Shaping a nanobody against an SbsA Ig-like domain

The surface this nanobody covers consists of a short helical stretch carrying valine and isoleucine, a loop rich in acidic residues, and part of a neighbouring strand. It belongs to an SbsA Ig-like domain-containing protein from a Poribacteria bacterium. All structures and binding effects described here are computed, and none has been measured.

Target sequence: MVPPDHTSPEITGGTVFDGEEDVDPEVINGGGVIEITFSEEVSGNIALQTEGGDDVGWIGKVEGTKGTLELVKGKEIGNETTYVIKGRVADAAGNKTDVSITFTTKGKE

Starting nanobody sequence: DVQLVESGGGLVQPGGSLRLSCAASESIASEYFMAWYRQGPGEQRELVAVINSDGVAYYADSVKGRFTISRDNAKNMVYLLMSNLRPEDTAVYYCNRLGRRPWGQGTQVTVSS

This is the structural model for those sequences.
């Protein structure tokens, strides 16, 4: 029997970090994926939003220890724009973590 | 802070080849994207190639089919194999992580007869 898990999942890494500025949107759009890594296996949902809460429309998946957001054609991120990776994940014991990772892309000038 | 050191540049004739190397001071295994940029005389720095953690690569149209980006996470190295070089490929080449500071000094590639 597995011991009770009393810790919420943590974000341990990813494509961008919370509060990051001057992110190059060409690299992200070219690669077409944003990834988040968690401390343990999780289930749940993530989405890419504008700062105002509008869904950018990338496809979010949470599997194993990773969350991914995949670019949909025509929904590329832009320059000088703030985005939020928003979601909620849970471990198998039901411990939950809200995902809120904000990043701002660099200017063209 | 991860320090990135570019090397392998030099003077080469049109049609020639060079292999650039980028050494990272710390592990890059967790870096989802690694990239090469270049900056020609009087120009802004431009993206040349991107490689993700799965080894999938994306290229600027101007170099597609001629350049190959690769990474060796175990050695903390990123490479750019450049072939069929043209005078317009003359630039200082930089490796980087998603545009993050600091930038290295770069390595000069000069293509001329």
């Amino acid at each position: 029997m597995v011991p009770p898990d009393h810790t919420s999942p943590e974000i341990t890494g990813g494509t961008v970090f919370d509060g990051e500025e001057d992110v190059d949107p060409e690299v992200i759009n070219g690669g077409g994926v944003i990834e988040i890594t968690f401390s343990e296996e999780v289930s749940g949902n993530i989405a890419l939003q504008t700062e105002g809460g509008d869904d950018v429309g990338w496809i979010g998946k949470v599997e194993g220890t990773k969350g991914t957001l995949e670019l949909v054609k025509g929904k590329e991120i832009g320059n000088e724009t703030t985005y939020v990776i928003k979601g909620r994940v849970a471990d198998a014991a039901g411990n939950k973590t809200d995902v809120s990772i904000t990043f701002t892309t660099k200017g063209k000038e | 802070d991860v320090q990135l050191v570019e090397s392998g540049g030099g003077l080469v004739q049109p049609g020639g080849s060079l292999r650039l190397s980028c050494a990272a001071s710390e592990s890059i295994a967790s870096e989802y994207f690694m990239a090469w940029y270049r900056q020609g005389p009087g120009e802004q720095r431009e993206l040349v190639a991107v490689i993700n953690s799965d080894g999938v690569a994306y290229y600027a149209d101007s170099v597609k089919g001629r350049f190959t980006i690769s990474r060796d996470n175990a050695k903390n190295m990123v490479y750019l194999l450049m072939s069929n070089l043209r005078p317009e490929d003359t630039a200082v080449y930089y490796c980087n992580r998603l545009g993050r500071r600091p930038w290295g000094q770069g390595t000069q590639v000069t293509v001329s007869s």

Residues are numbered sequentially along each chain, without an antibody numbering scheme. At the outset, the binder's Phe33, Leu47, Val50 and Leu98 gather around Val27 of the target helix. Binder Tyr37 hydrogen bonds to target Asp24, while binder Arg100 and Arg101 form salt bridges with Glu20 and Asp22 in the target loop. Each candidate carries mutations in the binder and is compared with the template, the best design so far.

The first candidate changes tyrosine 32 to phenylalanine, tyrosine 58 to serine and leucine 98 to glutamine, and predicted binding is essentially unchanged. In CDR1, Phe32 still lies against target Thr15 and Glu35 and also reaches Val33. In CDR2, Ser58 trades packing on target Gly30 and Gly31 for a hydrogen bond to the Gly30 backbone. In CDR3, Gln98 keeps target Val27 and bonds to the Thr15 backbone, but loses Val23, Ile28 and the backbone bond with Asp24. Gains may offset losses, and the template stays.

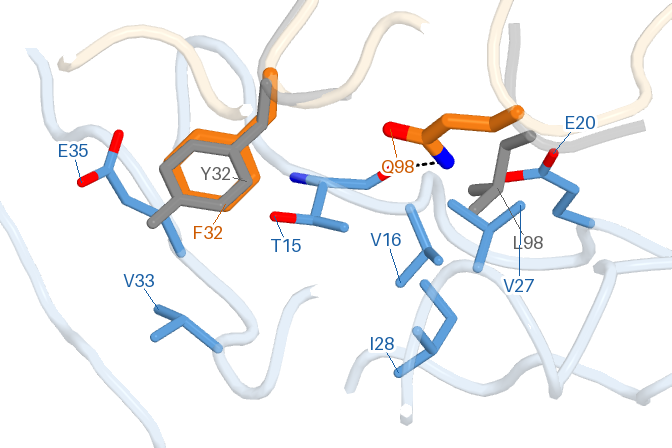
Leucine 98 to glutamine and tyrosine 32 to phenylalanine near target Thr15, Val27 and Glu35, with old side chains gray, new ones orange and target residues blue. In every panel, a dashed line is a polar contact in that particular model; the text follows the consensus of the predictions, so the two can differ.

With phenylalanine 33 to leucine and valine 50 to phenylalanine, the nanobody is expected to be a much weaker binder. Both original side chains touch target Val27, and Phe33 also covers Thr15, Ile28 and Gly31. No reliable complex emerges. Shrinking one and enlarging the other may spoil the fit around the helix.

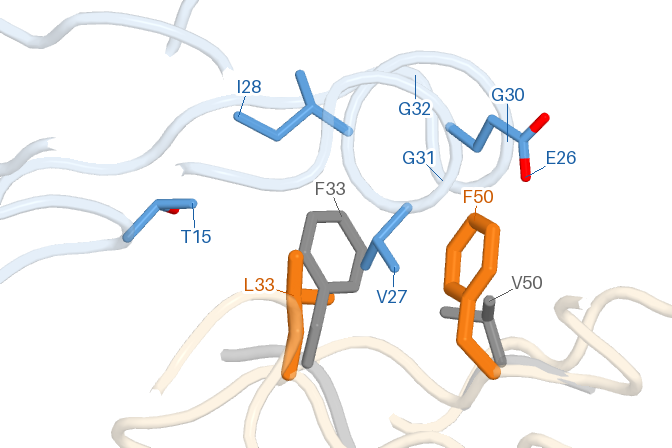
Phenylalanine 33 to leucine and valine 50 to phenylalanine, laid onto the template pose near target Val27, Ile28 and Gly31.

Changing leucine 98 to aspartate is predicted to weaken binding greatly. The leucine rests on target Val23, Val27 and Ile28, and the candidate has no dependable pose. A carboxylate is probably costly to bury here, especially close to the target's Glu20 and Asp24.

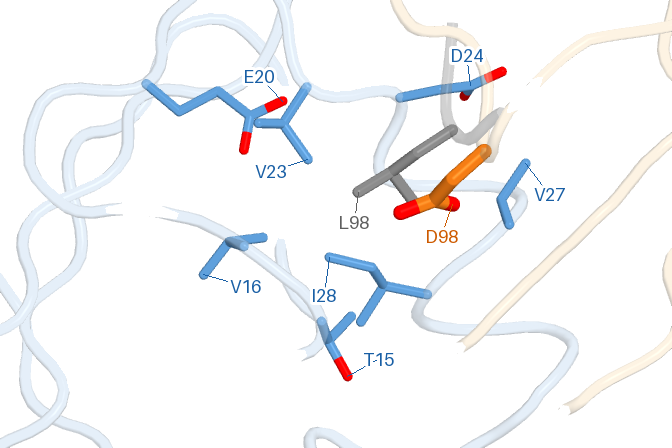
Leucine 98 to aspartate, laid onto the template pose near target Glu20, Asp24 and Val27.

A candidate combining tyrosine 32 to asparagine, phenylalanine 33 to leucine and arginine 100 to leucine scores far below the template. It removes both rings that lie on target Thr15, along with the charge that pairs with Glu20. Its placement is uncertain, and no single mutation can be blamed.

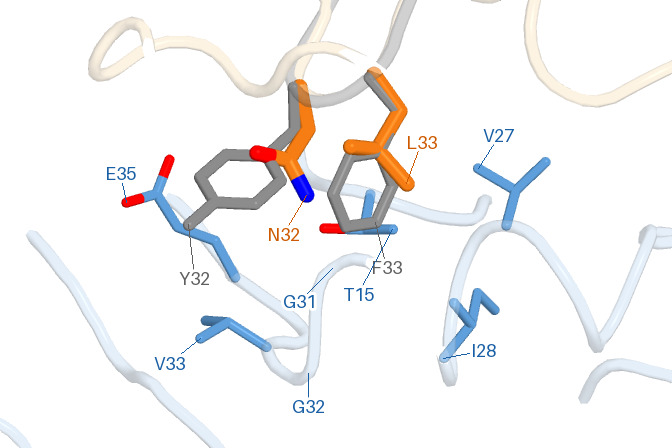
Phenylalanine 33 to leucine and tyrosine 32 to asparagine, laid onto the template pose near target Thr15, Val27 and Glu35.

On its own, phenylalanine 33 to histidine is predicted to be very harmful. No convincing pose is found. Histidine keeps a ring, but a smaller and more polar one, which probably covers target Val27 and Ile28 less well.

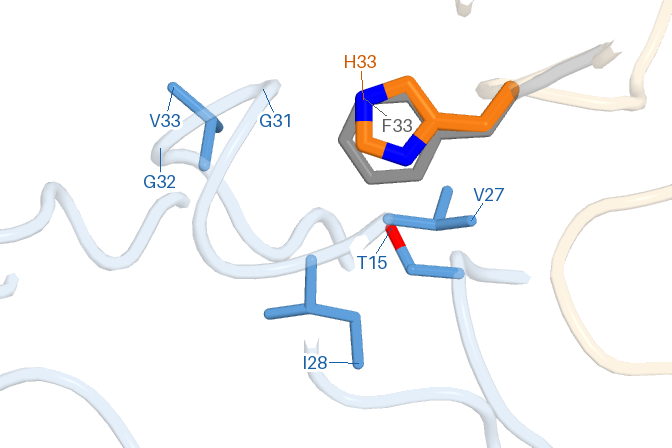
Phenylalanine 33 to histidine, laid onto the template pose near target Thr15, Val27 and Ile28.

When tyrosine 32 to threonine is paired with arginine 101 to lysine, predicted binding is greatly improved. Thr32 preserves the packing on target Thr15 and Glu35 and adds hydrogen bonds to both. Lys101 gives up the salt bridge to target Asp22 and finds no lasting partner. Meanwhile, binder Phe33 gains target Val33 and binder Leu98 loses target Val23. The new hydrogen bonds may help, although neither mutation is tested alone. This candidate becomes the template.

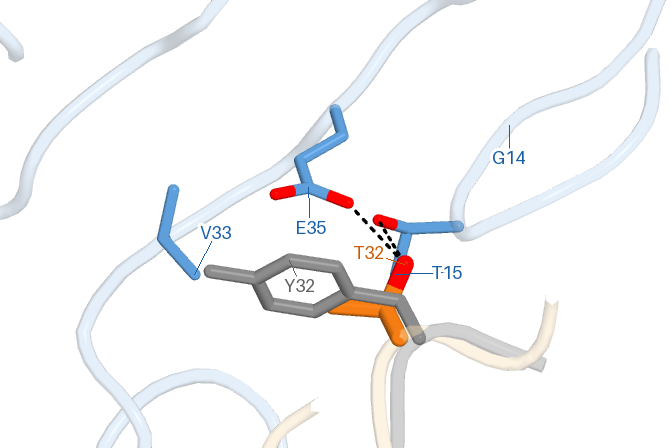
Tyrosine 32 to threonine beside target Thr15, Val33 and Glu35.

The next candidate takes threonine 32 to tyrosine, phenylalanine 33 to tyrosine and alanine 57 to proline, and is expected to be a stronger binder. Tyr32 gives up the threonine's hydrogen bonds and packs against target Thr15, Val33 and Glu35. Tyr33 keeps the ring's contacts with target Thr15, Val27, Ile28 and Gly31 while hydrogen bonding to the Val33 backbone. Position 57 in CDR2 has no steady contact before or after. All three mutations pass into the template.

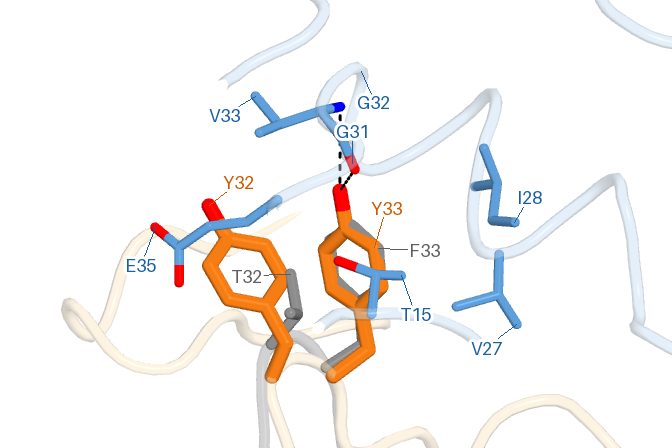
Phenylalanine 33 to tyrosine and threonine 32 to tyrosine beside target Thr15, Val27, Val33 and Glu35.

Together, tyrosine 33 to arginine, proline 57 to threonine and leucine 98 to alanine are predicted to weaken binding severely. The complex cannot be modelled with confidence. Losing both the ring and most of the leucine side chain plausibly leaves target Val27 and Ile28 poorly covered.

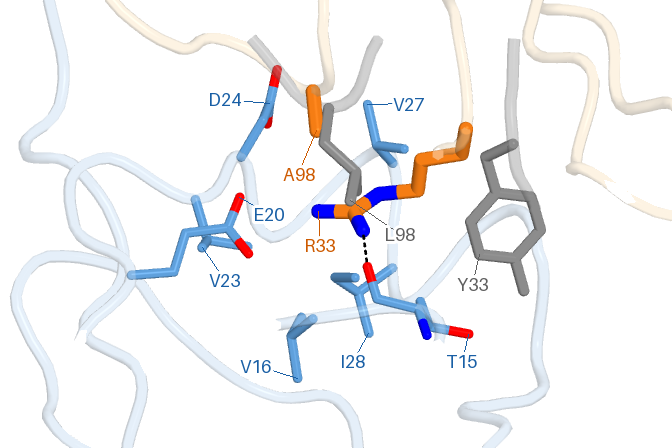
Tyrosine 33 to arginine and leucine 98 to alanine near target Thr15, Val27 and Ile28.

With tyrosine 58 to leucine alone, predicted binding is sharply reduced. Either side chain packs on target Gly30, so the contacts do not explain the drop. A ring is not clearly required, since serine appeared here in an earlier combination with no net loss.

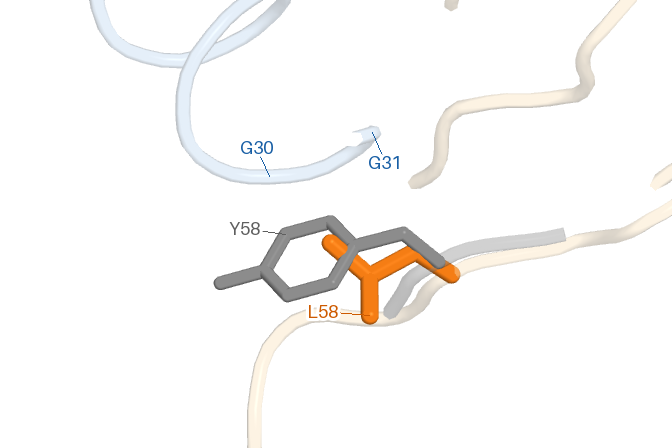
Tyrosine 58 to leucine beside target Gly30 and Gly31.

Combining valine 50 to proline with arginine 100 to serine gives a candidate that scores far below the template. It has no trustworthy pose. Proline may distort the strand that presents Val50 to target Val27, and serine cannot replace the arginine's salt bridge to Glu20. Either could be responsible.

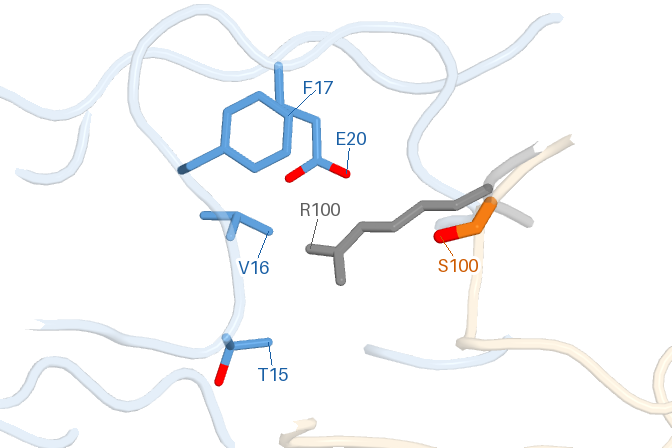
Arginine 100 to serine, laid onto the template pose near target Thr15 and Glu20.

Returning tyrosine 33 to phenylalanine is predicted to be very harmful. The ring still touches target Thr15, Val27, Ile28 and Gly31, but the hydrogen bond to the Val33 backbone disappears. Because only a hydroxyl is removed, this candidate isolates its value in this template and suggests that it contributed to the earlier gain.

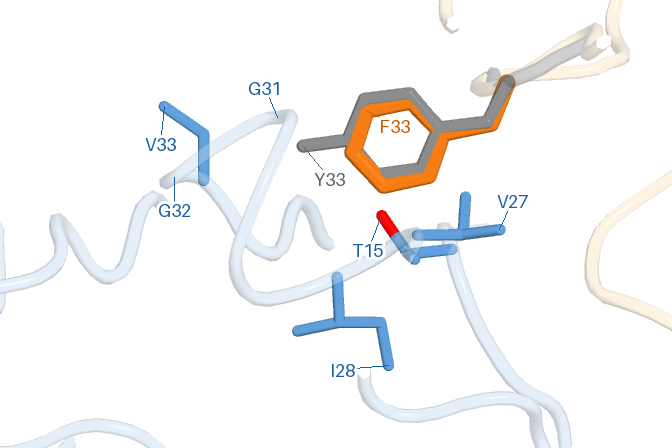
Tyrosine 33 to phenylalanine beside target Val27, Ile28, Gly31 and Val33.

A nanobody carrying tyrosine 32 to arginine, leucine 98 to valine and arginine 100 to alanine is expected to be a far weaker binder. No pose is well supported. Arg32 might in principle pair with target Glu35, but the candidate also shortens the side chain facing Val27 and removes a partner of Glu20.

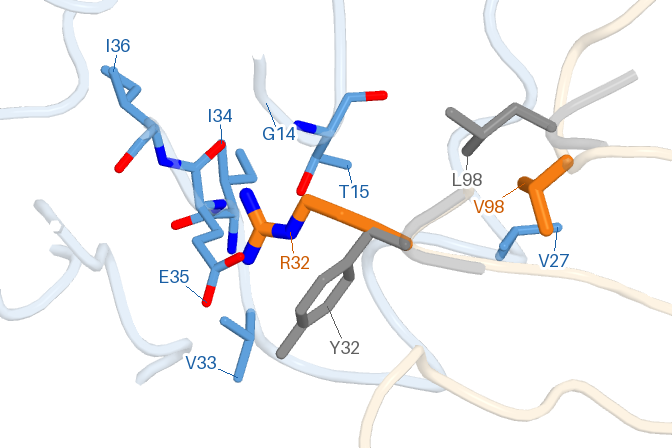
Leucine 98 to valine and tyrosine 32 to arginine, laid onto the template pose near target Thr15, Val27 and Glu35.

For alanine 35 to tryptophan, valine 50 to isoleucine and leucine 98 to arginine, predicted binding is greatly reduced. Binder Ala35 only grazes target Val27, which Val50 and Leu98 also contact. Enlarging all three may crowd that valine, though the pose is too uncertain to show it.

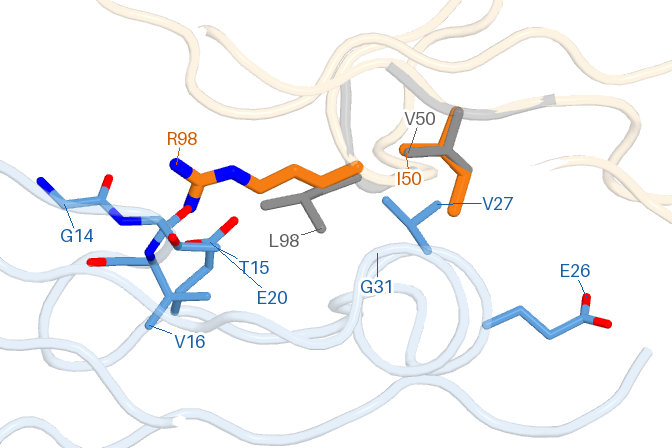
Leucine 98 to arginine and valine 50 to isoleucine, laid onto the template pose near target Thr15, Glu20 and Val27.

The combination of tyrosine 33 to glutamine, leucine 98 to tyrosine and glycine 99 to tyrosine also scores far below the template. It removes the ring at 33 and adds bulk to CDR3, where Gly99 lightly brushes target Asp22 and Asp24. Without a reliable complex, these effects cannot be separated.

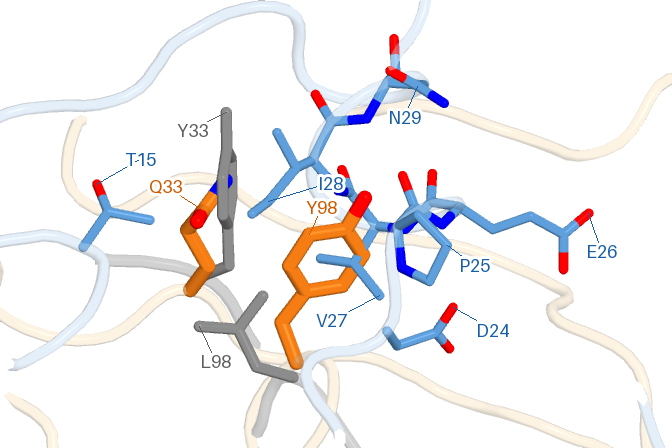
Leucine 98 to tyrosine and tyrosine 33 to glutamine, laid onto the template pose near target Asp24, Val27 and Ile28.

By itself, leucine 98 to phenylalanine is predicted to weaken binding greatly. The candidate finds no secure placement. Hydrophobic character is evidently not enough, and a broad, rigid ring may not fit where leucine meets target Thr15, Val27 and Ile28.

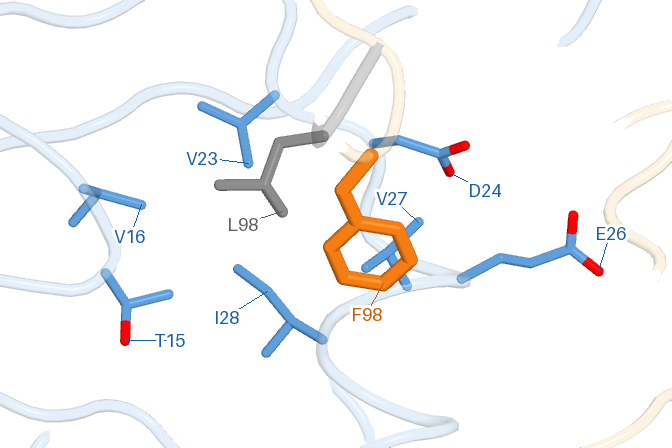
Leucine 98 to phenylalanine, laid onto the template pose near target Thr15, Val27 and Ile28.

With leucine 98 to arginine alone, predicted binding is reduced. Arg98 keeps target Val27 and the backbone bond with Asp24, and adds a salt bridge to Glu20 and a hydrogen bond to the Thr15 backbone. However, it loses the packing on target Thr15 and Ile28, and binder Arg100 loses its own bond to Thr15. The new arginine seems to compete for partners that are already served.

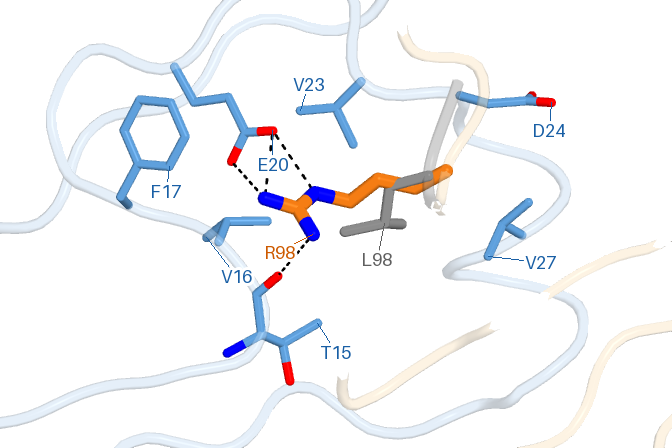
Leucine 98 to arginine beside target Thr15, Glu20, Asp24 and Val27.

Changing glutamate 31 to isoleucine in CDR1 is predicted to strengthen binding. Neither side chain has a steady target contact, yet CDR3 rearranges. Binder Arg97 now pairs with target Glu20 and takes over the Thr15 backbone bond from Arg100. The backbone of binder Gly99 bonds to target Lys106, while Leu98 leaves target Thr15 and Ile28. The effect appears indirect, perhaps through loop shape or the removal of negative charge near an acidic target. The mutation joins the template.

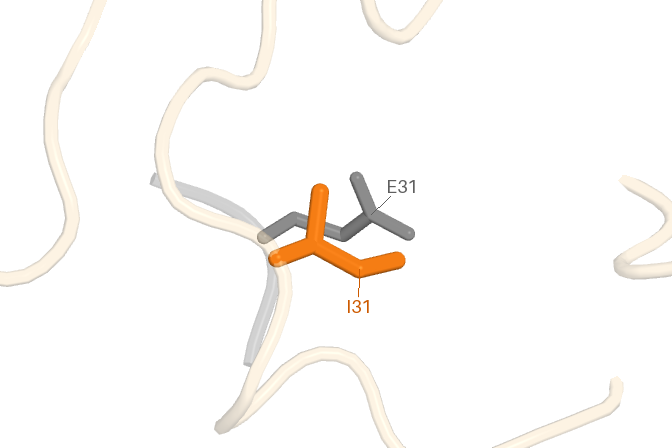
Glutamate 31 to isoleucine, with no target residue close enough to be drawn.

A candidate with valine 50 to asparagine and leucine 98 to arginine is expected to be a much weaker binder. Asn50 still touches target Val27 and bonds to its backbone. Arg98 keeps the Asp24 backbone bond but leaves target Val23 and Val27 to engage Thr15 and Glu20. Binder Arg97 loses both of those partners, and Gly99 loses target Lys106. The new polar contacts probably cost more than they supply.

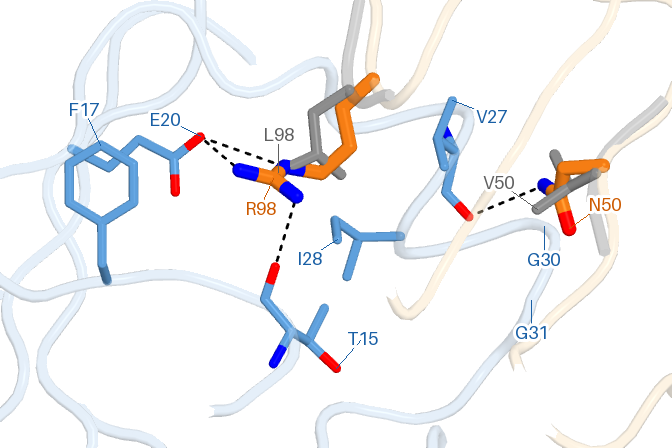
Leucine 98 to arginine and valine 50 to asparagine near target Thr15, Glu20 and Val27.

The best design is therefore the template that carries glutamate 31 to isoleucine, phenylalanine 33 to tyrosine, alanine 57 to proline and arginine 101 to lysine. Its interface is modelled with confidence, and it is expected to be a far stronger binder than the starting nanobody.

Final nanobody sequence: DVQLVESGGGLVQPGGSLRLSCAASESIASIYYMAWYRQGPGEQRELVAVINSDGVPYYADSVKGRFTISRDNAKNMVYLLMSNLRPEDTAVYYCNRLGRKPWGQGTQVTVSS

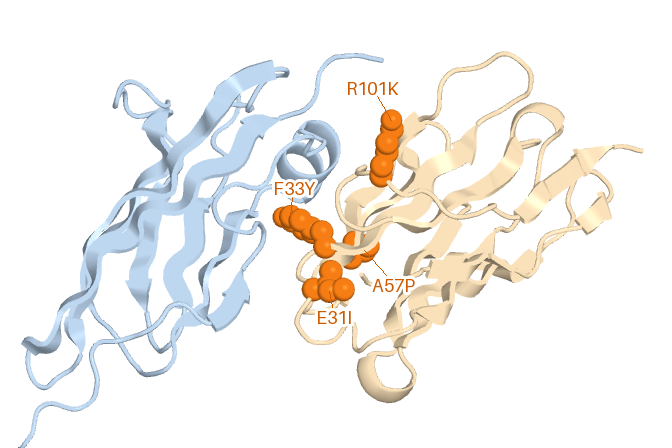
The final complex, with the target pale blue, the binder pale orange and the side chains that differ from the start as orange spheres.

For this target, the predictions favor a snug, largely nonpolar fit around Val27, supplied by the binder's Tyr33, Leu47, Val50 and Leu98. Position 33 does best with tyrosine, whose ring covers the helix while its hydroxyl reaches the target's Val33 backbone. Position 98 favors leucine, although glutamine is tolerated in one combination. Position 32 accepts tyrosine or threonine against target Thr15 and Glu35, and position 58 favors tyrosine over leucine at target Gly30.

Around this centre, the modelled interface pairs binder Arg97 and Arg100 with target Glu20, and binder Tyr37 with target Asp24. Away from the contacts, isoleucine is favored over glutamate at binder position 31. The predictions argue against aspartate, phenylalanine or arginine at 98, and against histidine or loss of the hydroxyl at 33. Replacing Val50 or Arg100 also looks risky, though both change only alongside other mutations. Extra polar contacts appear to offer little when they displace existing partners or sacrifice packing on the helix.